Side-chain changes in a nanobody modelled against an actinomycete alpha/beta hydrolase

The starting design was a 125-residue nanobody, placed with its CDR3 along a strand of the target, an alpha/beta hydrolase from Actinomycetes (possibly one domain of it). All structures and binding effects described here were computed, and none was measured.

Target: MIQRKDVQFRADGAVQLRGWLFLPDGPGPHPAITMAHGYAAAKEHGLEPFARAFAESGFVVLVHDHRGFGASDGRPRQDVDPWRQIADWRRATSFLESLPEV

Starting design: QVQLVESGGGLVQAGGSLRLACIASGRLSDNYMTAWFRQAPGKEREFVAAIDRSGGRTYYGESVKGRFTISRDNAKNTVYLQMNRLKPEDTAVYFCAAMDIDPSGKILILEPAFWGQGTQVTVSS

The predicted pose of the binder on its target:
């Protein structure tokens, strides 16, 4: 069973984004996927089973909470800031690219 | 605004074939990915296959590689899953999902947007 690891990475404005990292079995390098909680996902499906399915297929998967949501920093809560979210996606991809498994 | 409808499920004997279809109602952009997942009773949801639009890339779960083929008919806004050499272990509810994708080299940014209701596939021994 692939282990869910808690991770965090720094984003703009002294904000830490937090989430889960799923590492596939076997030697790398692996392709990678990044996803986020916080809006627009159908709540009955959740992202964890989805992330595990991709990881079991050989992807490194990062699921973070968007700034202002869940375990991630950010104020005001539940506020959507599209420009900062664009930058946050770039930070998430940079985090993944830094991993030896990717 | 977008609805996904799965079809093509049913009962089939081991060794047989089925073709599932995922029909999107409404507009999906050229940069979306369509994926199939399945869930057997008492088990976690398993990735089956995915196809992107812009690159023509396909992805398969290890348990189905070589037996299943995912394809797309853009004129019909439909993604197909051809399932050959079916085994009892393939019995599950099969779901399609549409996901916005933003490829950046090796990193895929996936935002799941829509899920279908699922279609039952039962493979008897």
């Amino acid at each position: 069973m692939i282990q869910r690891k808690d991770v965090q990475f720094r984003a703009d404005g002294a904000v830490q984004l937090r989430g889960w990292l799923f590492l596939p079995d076997g030697p790398g390098p692996h392709p990678a996927i990044t996803m986020a909680h916080g809006y627009a996902a159908a709540k009955e499906h959740g992202l964890e089973p989805f992330a595990r399915a991709f990881a079991e297929s050989g992807f490194v998967v990062l699921v973070h909470d968007h700034r202002g949501f869940g375990a991630s920093d950010g104020r005001p809560r539940q506020d959507v800031d599209p420009w900062r979210q664009i930058a946050d996606w770039r930070r998430a991809t940079s985090f993944l690219e830094s991993l030896p498994e990717v | 605004q977008v609805q996904l409808v799965e079809s093509g499920g049913g009962l089939v004997q081991a060794g047989g074939s089925l073709r599932l279809a995922c029909i999107a109602s409404g507009r999906l952009s050229d940069n979306y990915m369509t994926a199939w997942f399945r869930q057997a009773p008492g088990k976690e949801r398993e990735f089956v296959a995915a196809i992107d639009r812009s690159g023509g890339r396909t992805y398969y779960g290890e348990s189905v590689k070589g037996r299943f083929t995912i394809s797309r008919d853009n004129a019909k806004n439909t993604v197909y899953l051809q399932m050959n050499r079916l085994k009892p272990e393939d019995t599950a509810v099969y779901f399609c999902a549409a996901m916005d994708i933003d490829p950046s080299g090796k990193i895929l940014i996936l935002e799941p947007a829509f899920w279908g209701q699922g279609t039952q596939v039962t493979v008897s021994s």

Residues are numbered sequentially along each chain, without an antibody scheme. Binder K106, L108 and L110 made backbone hydrogen bonds with target strand residues A32 and T34. Binder I107, I109 and E111 lay against the target helix spanning W89 to E97, while binder F37, F47, M99 and L110 met the helix bearing F50, A53 and F54. Each trial was compared with the parent sequence, the best design up to that point.

Trial 1. I107L reduced predicted binding. This CDR3 isoleucine had rested on target T93, L96 and E97, and the variant could not be placed reliably. Leucine is equally large but branches farther from the backbone, so shape probably mattered here.

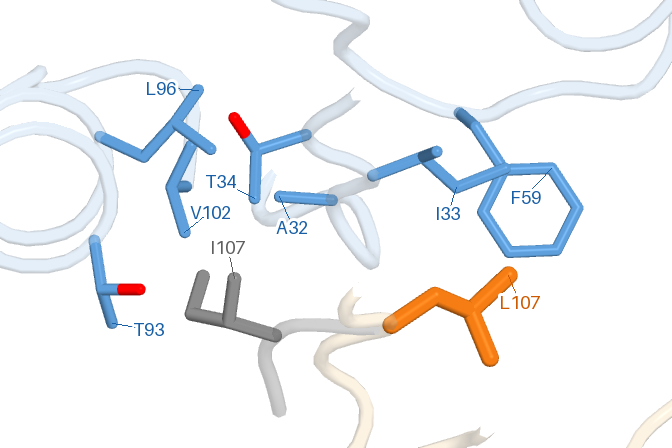
I107L near target T93 and L96, with the old side chain gray, the new one orange and target residues blue. Only one of the repeated predictions is pictured each time, with dashes for its possible hydrogen bonds; the text goes by what most predictions agree on, which may be fewer bonds.

Trial 2. I109M/L110N was predicted to impair binding greatly. Binder I109 had contacted target T34, W89 and T93, and L110 had sat among I33, M35, F50 and F54. No dependable pose remained. A polar amide is a poor match for that hydrophobic patch, although the flexible methionine may also have contributed.

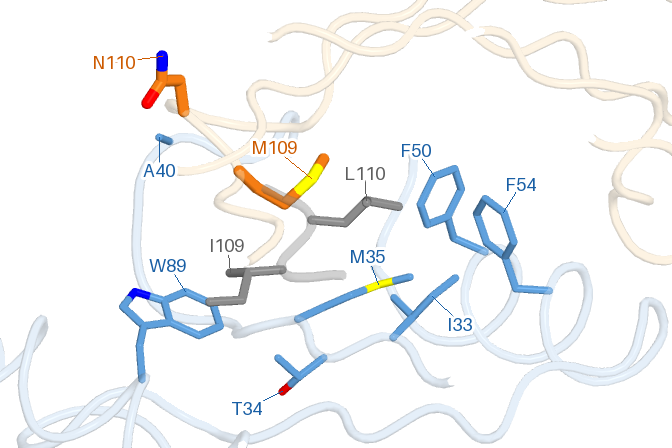
I109M/L110N overlaid on the parent pose, near target M35, F50, F54 and W89.

Trial 3. With K106Q/I109A, predicted binding was reduced and the pose became uncertain. Glutamine removed the charge of a lysine that had lain against target V102, and alanine left little side chain to reach W89 and T93. Either could have been responsible.

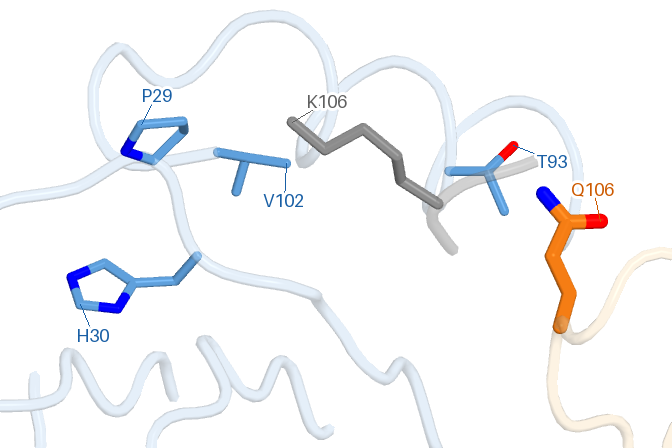
K106Q overlaid on the parent pose, near target P29, H30 and V102.

Trial 4. K106L/L110N also reduced predicted binding, leaving no trustworthy pose. The pair put a hydrocarbon in place of the charged lysine beside target V102 and an amide in the nonpolar patch around I33 and M35. Their effects could not be separated.

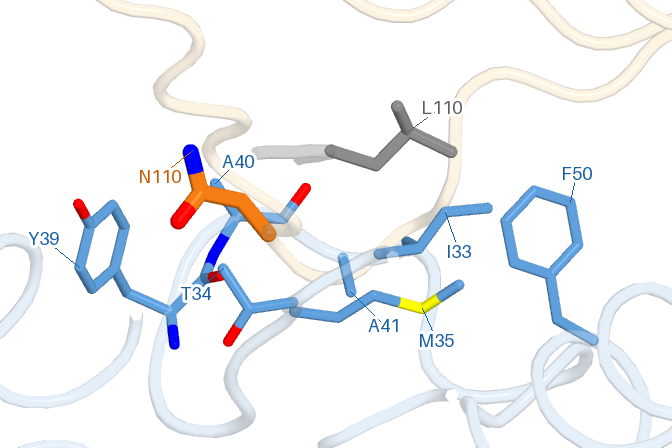
L110N overlaid on the parent pose, near target I33, M35 and F50.

Trial 5. L108V was predicted to impair binding. The leucine had touched target I33 while its backbone bonded to A32 and T34. Valine generally suits strands, and without a reliable pose the contacts did not explain the loss.

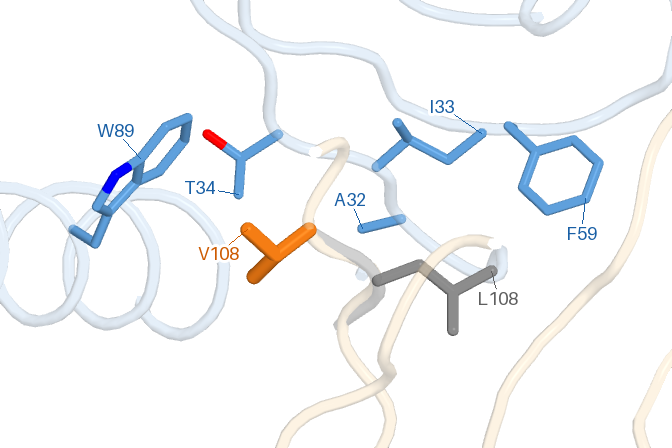
L108V beside target A32, I33 and T34.

Trial 6. Predicted binding fell with Y59R/I107V, and the binder's placement was uncertain. Binder Y59, in CDR2, had only grazed target F59. Arginine added charge there, while valine shortened the side chain lying on target T93, L96 and E97. Neither change was tested alone.

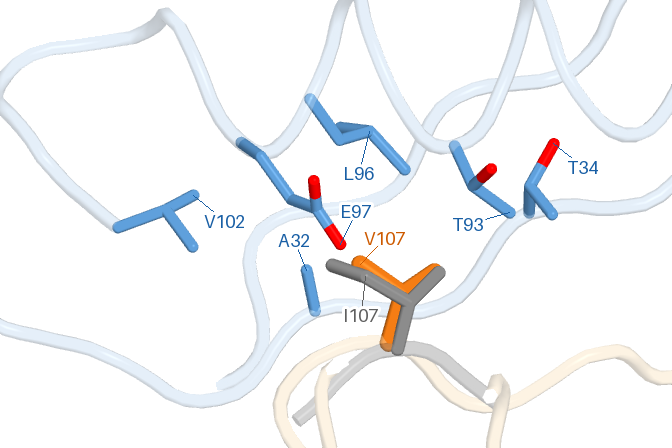
I107V near target T93, L96 and E97.

Trial 7. S104Y/I107L reduced predicted binding and gave no reliable pose. Binder S104 had only brushed target T93 and E97. A large ring there did not rescue I107L, which had been unfavorable by itself.

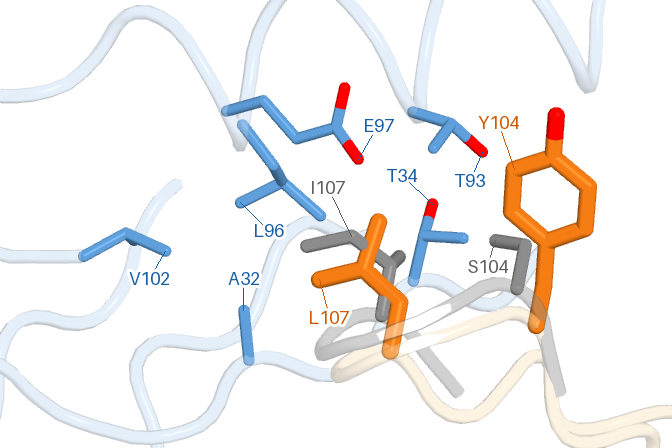
S104Y/I107L near target T93, L96 and E97.

Trial 8. Y59F/L108F left predicted binding essentially unchanged. Binder F59 settled against target S57 and F59, and F108 kept its backbone bonds while moving its side-chain contact from target I33 to F59. Binder S104 gained a hydrogen bond to target E97, but binder D102 came near that same acid, and the M99 and L110 contacts with target F50 and F54, respectively, were lost. Gains and losses may have cancelled.

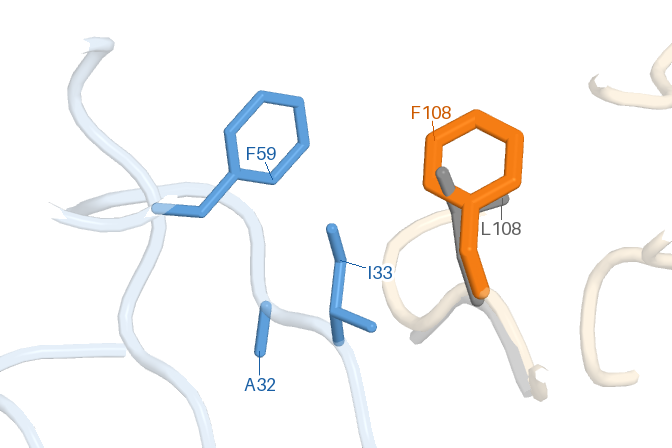
L108F beside target A32, I33 and F59.

Trial 9. Y59F/L108S likewise made little difference to predicted binding. Binder F59 covered target A53, F54, S57 and F59, while S108 lost the I33 contact but kept the backbone bonds. Binder R57 reached target F59 and I107 reached V102, whereas I109 left T93. A large side chain at 108 thus seemed dispensable, at least alongside Y59F.

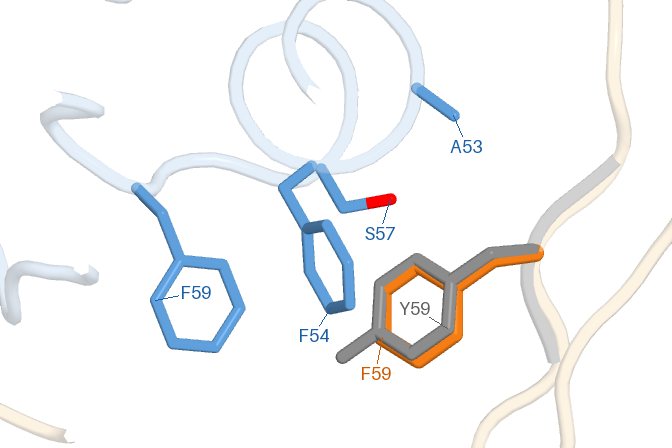
Y59F near target A53, F54, S57 and F59, with the parent overlaid on the new pose.

Trial 10. K106A/I107M was predicted to impair binding, and its pose was unresolved. Alanine removed most of the side chain beside target V102, and methionine replaced the compact isoleucine on the T93 helix. This fitted a preference for isoleucine at 107 without isolating it.

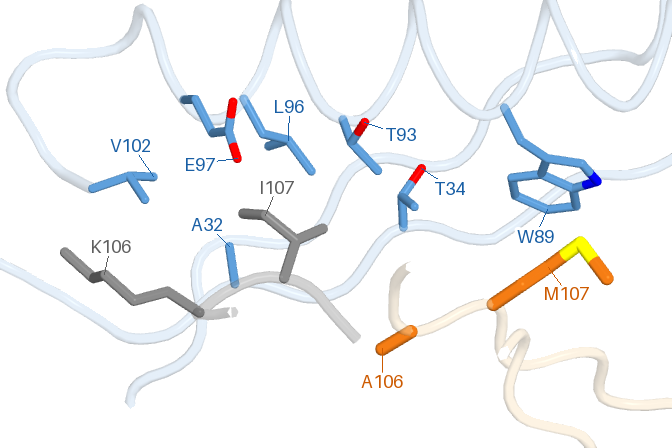
K106A/I107M overlaid on the parent pose, near target T93, L96, E97 and V102.

Trial 11. K106L alone reduced predicted binding, with no reliable pose. Leucine could in principle have preserved both the backbone bond to target A32 and a nonpolar contact with V102. The loss therefore suggested that lysine's length or charge was useful.

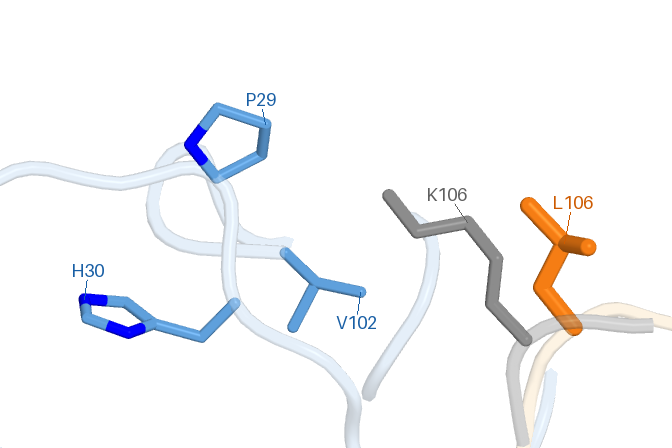
K106L near target P29, H30 and V102.

Trial 12. After M99Y/L108Y, predicted binding was about the same. Binder Y99 took over methionine's contact with target F50, and Y108 touched both I33 and F59 with its backbone bonds intact. Binder I109 lost contact with T93. Both rings were accommodated without a net gain.

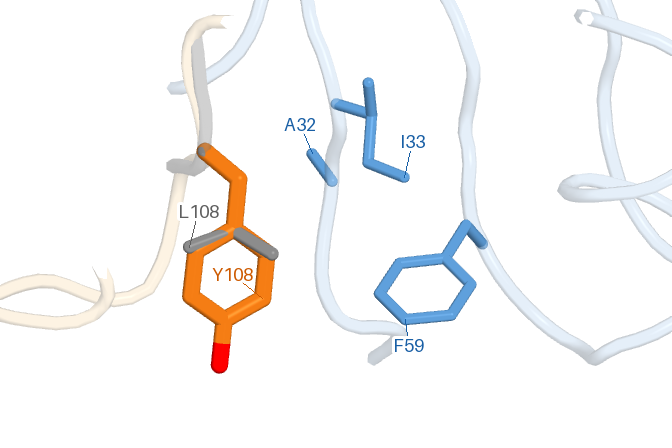
L108Y beside target A32, I33 and F59.

Trial 13. L110R reduced predicted binding and left the pose in doubt. Leucine had nestled among target I33, M35, F50 and F54, which offer no counter-charge. The cost of burying an arginine there was the likely cause.

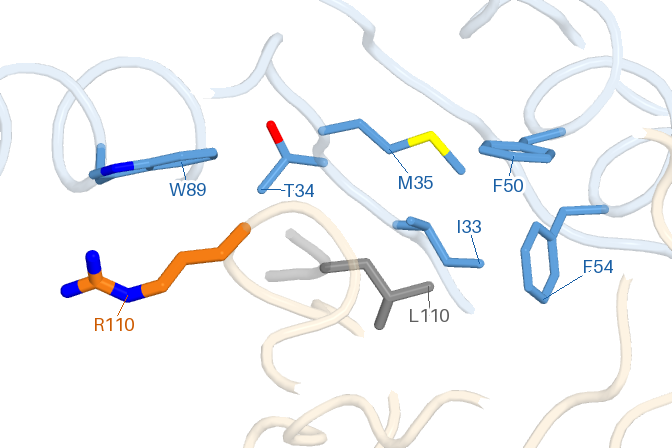
L110R near target I33, M35, F50 and F54.

Trial 14. K106R/L108F left predicted binding roughly unchanged. Arginine kept the A32 bond and hydrogen-bonded to the backbone of target V102, while F108 turned from target I33 to F59. The pose shifted: binder M33 reached target F59, R45 reached F50, and M99 moved from F50 to F54. Binder L110 lost both F50 and F54, perhaps offsetting those gains.

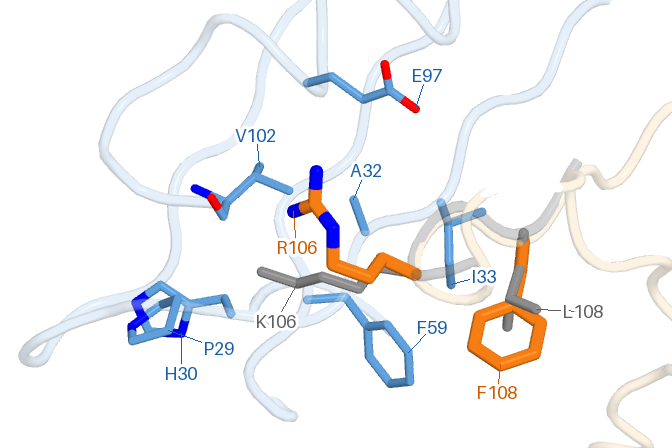
K106R/L108F near target A32, I33, F59 and V102.

Trial 15. D100K/E111T greatly improved predicted binding and became the parent sequence. CDR3 position 100 had no stable target contact before or after, and T111 lay on target W89 as the glutamate had. Framework F47 gained a backbone hydrogen bond with target G46. These modest differences did not account for so large a gain. Removing two negative charges may have helped the loop sit against a largely nonpolar surface, but neither change could be credited separately.

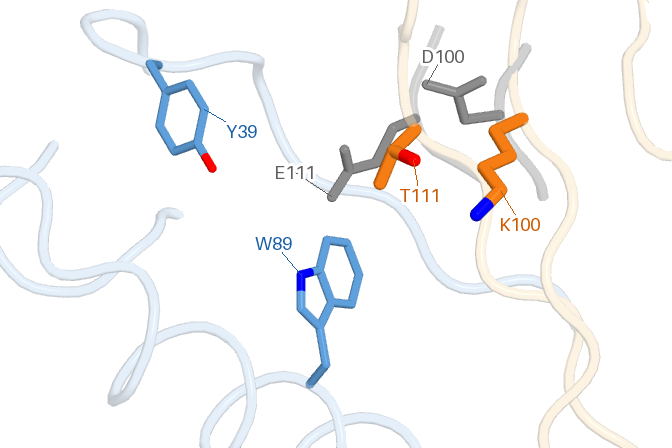
D100K/E111T with target Y39 and W89.

Trial 16. Y59M/L110K was predicted to impair binding severely, and no reliable pose was found. In the new parent, binder Y59 lay on target A53, F54 and S57, so methionine removed a well-placed ring. Lysine brought charge to the hydrophobic patch at I33 and M35, probably at a cost like that of arginine. This pair was not carried forward.

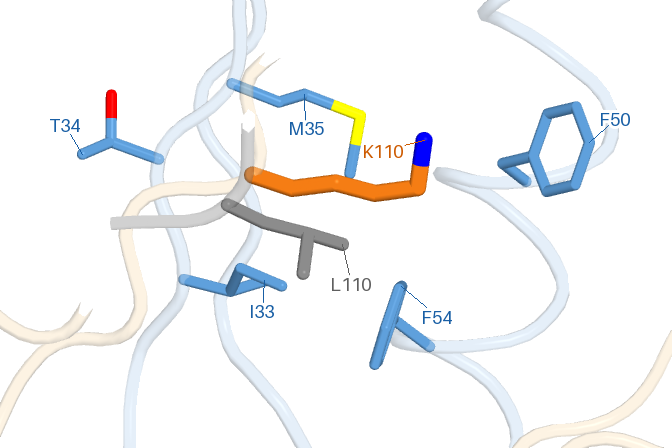
L110K near target I33, M35, F50 and F54.

Trial 17. L108F improved predicted binding and was retained. The backbone bonds to target A32 and T34 persisted, and the side chain exchanged target I33 for F59, while binder I107 lost a contact with T34. Packing between the two aromatic rings plausibly supplied the gain. The same change had been neutral within two earlier pairs, so its value appeared to depend on the surrounding sequence.

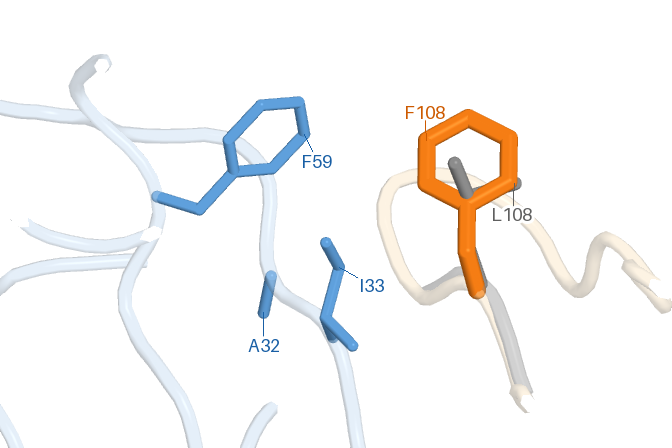
L108F beside target A32, I33 and F59.

Trial 18. With M99Y/K106R, predicted binding was improved, and both changes were kept. Binder M99 had only skimmed target F50, whereas Y99 rested against it. R106 retained the A32 bond, lay along target P29 and hydrogen-bonded to the H30 backbone. Binder M33 gained contact with F50 as L110 lost it. Either change could have helped, and each had earlier been part of a neutral pair.

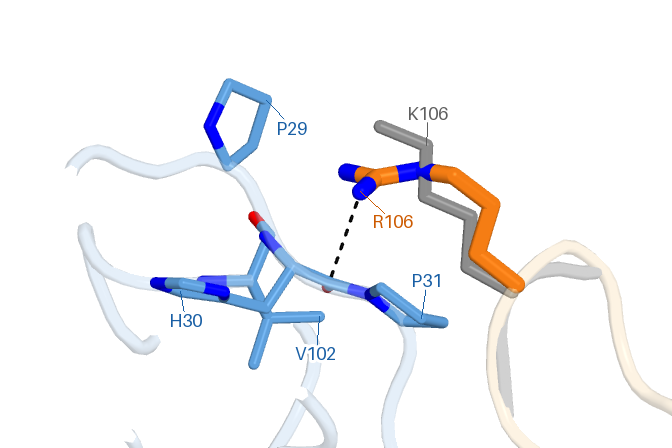
K106R near target P29, H30, P31 and V102.

The best design overall carried M99Y/D100K/K106R/L108F/E111T. Its predicted binding was greatly improved over the start, and its interface was modelled with confidence.

Final design: QVQLVESGGGLVQAGGSLRLACIASGRLSDNYMTAWFRQAPGKEREFVAAIDRSGGRTYYGESVKGRFTISRDNAKNTVYLQMNRLKPEDTAVYFCAAYKIDPSGRIFILTPAFWGQGTQVTVSS

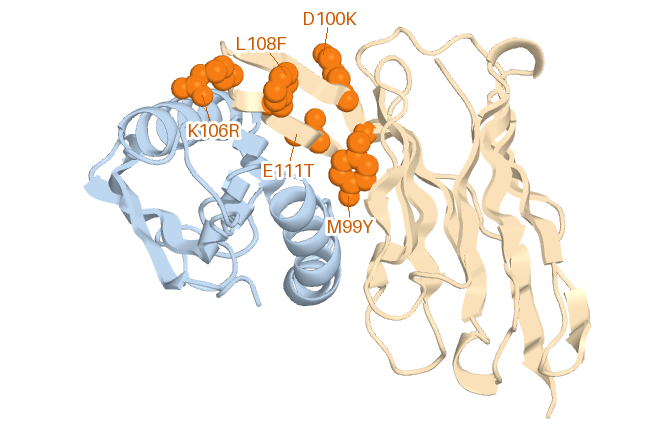
The final complex, with the target pale blue, the binder pale orange and side chains that differ from the start as orange spheres.

Against this target, the predictions favored a CDR3 that pairs with strand residues A32 and T34 through the backbone of binder positions 106, 108 and 110. The preferred side chains were a long basic residue at 106, isoleucine at 107 and 109 against the W89 to E97 helix, and leucine at 110 against target I33, M35 and F54, although 109 was never varied alone. Position 108 was more tolerant, with phenylalanine against target F59 favored in the improved background.

Binder F37, F47, Y59 and Y99 provided an aromatic cover for the helix bearing target F50 and F54. Lysine at 100 and threonine at 111 were favored together over the original acids. The predictions argued against polar or charged residues at 110, shorter uncharged residues at 106, valine at 108, and even conservative replacements of I107.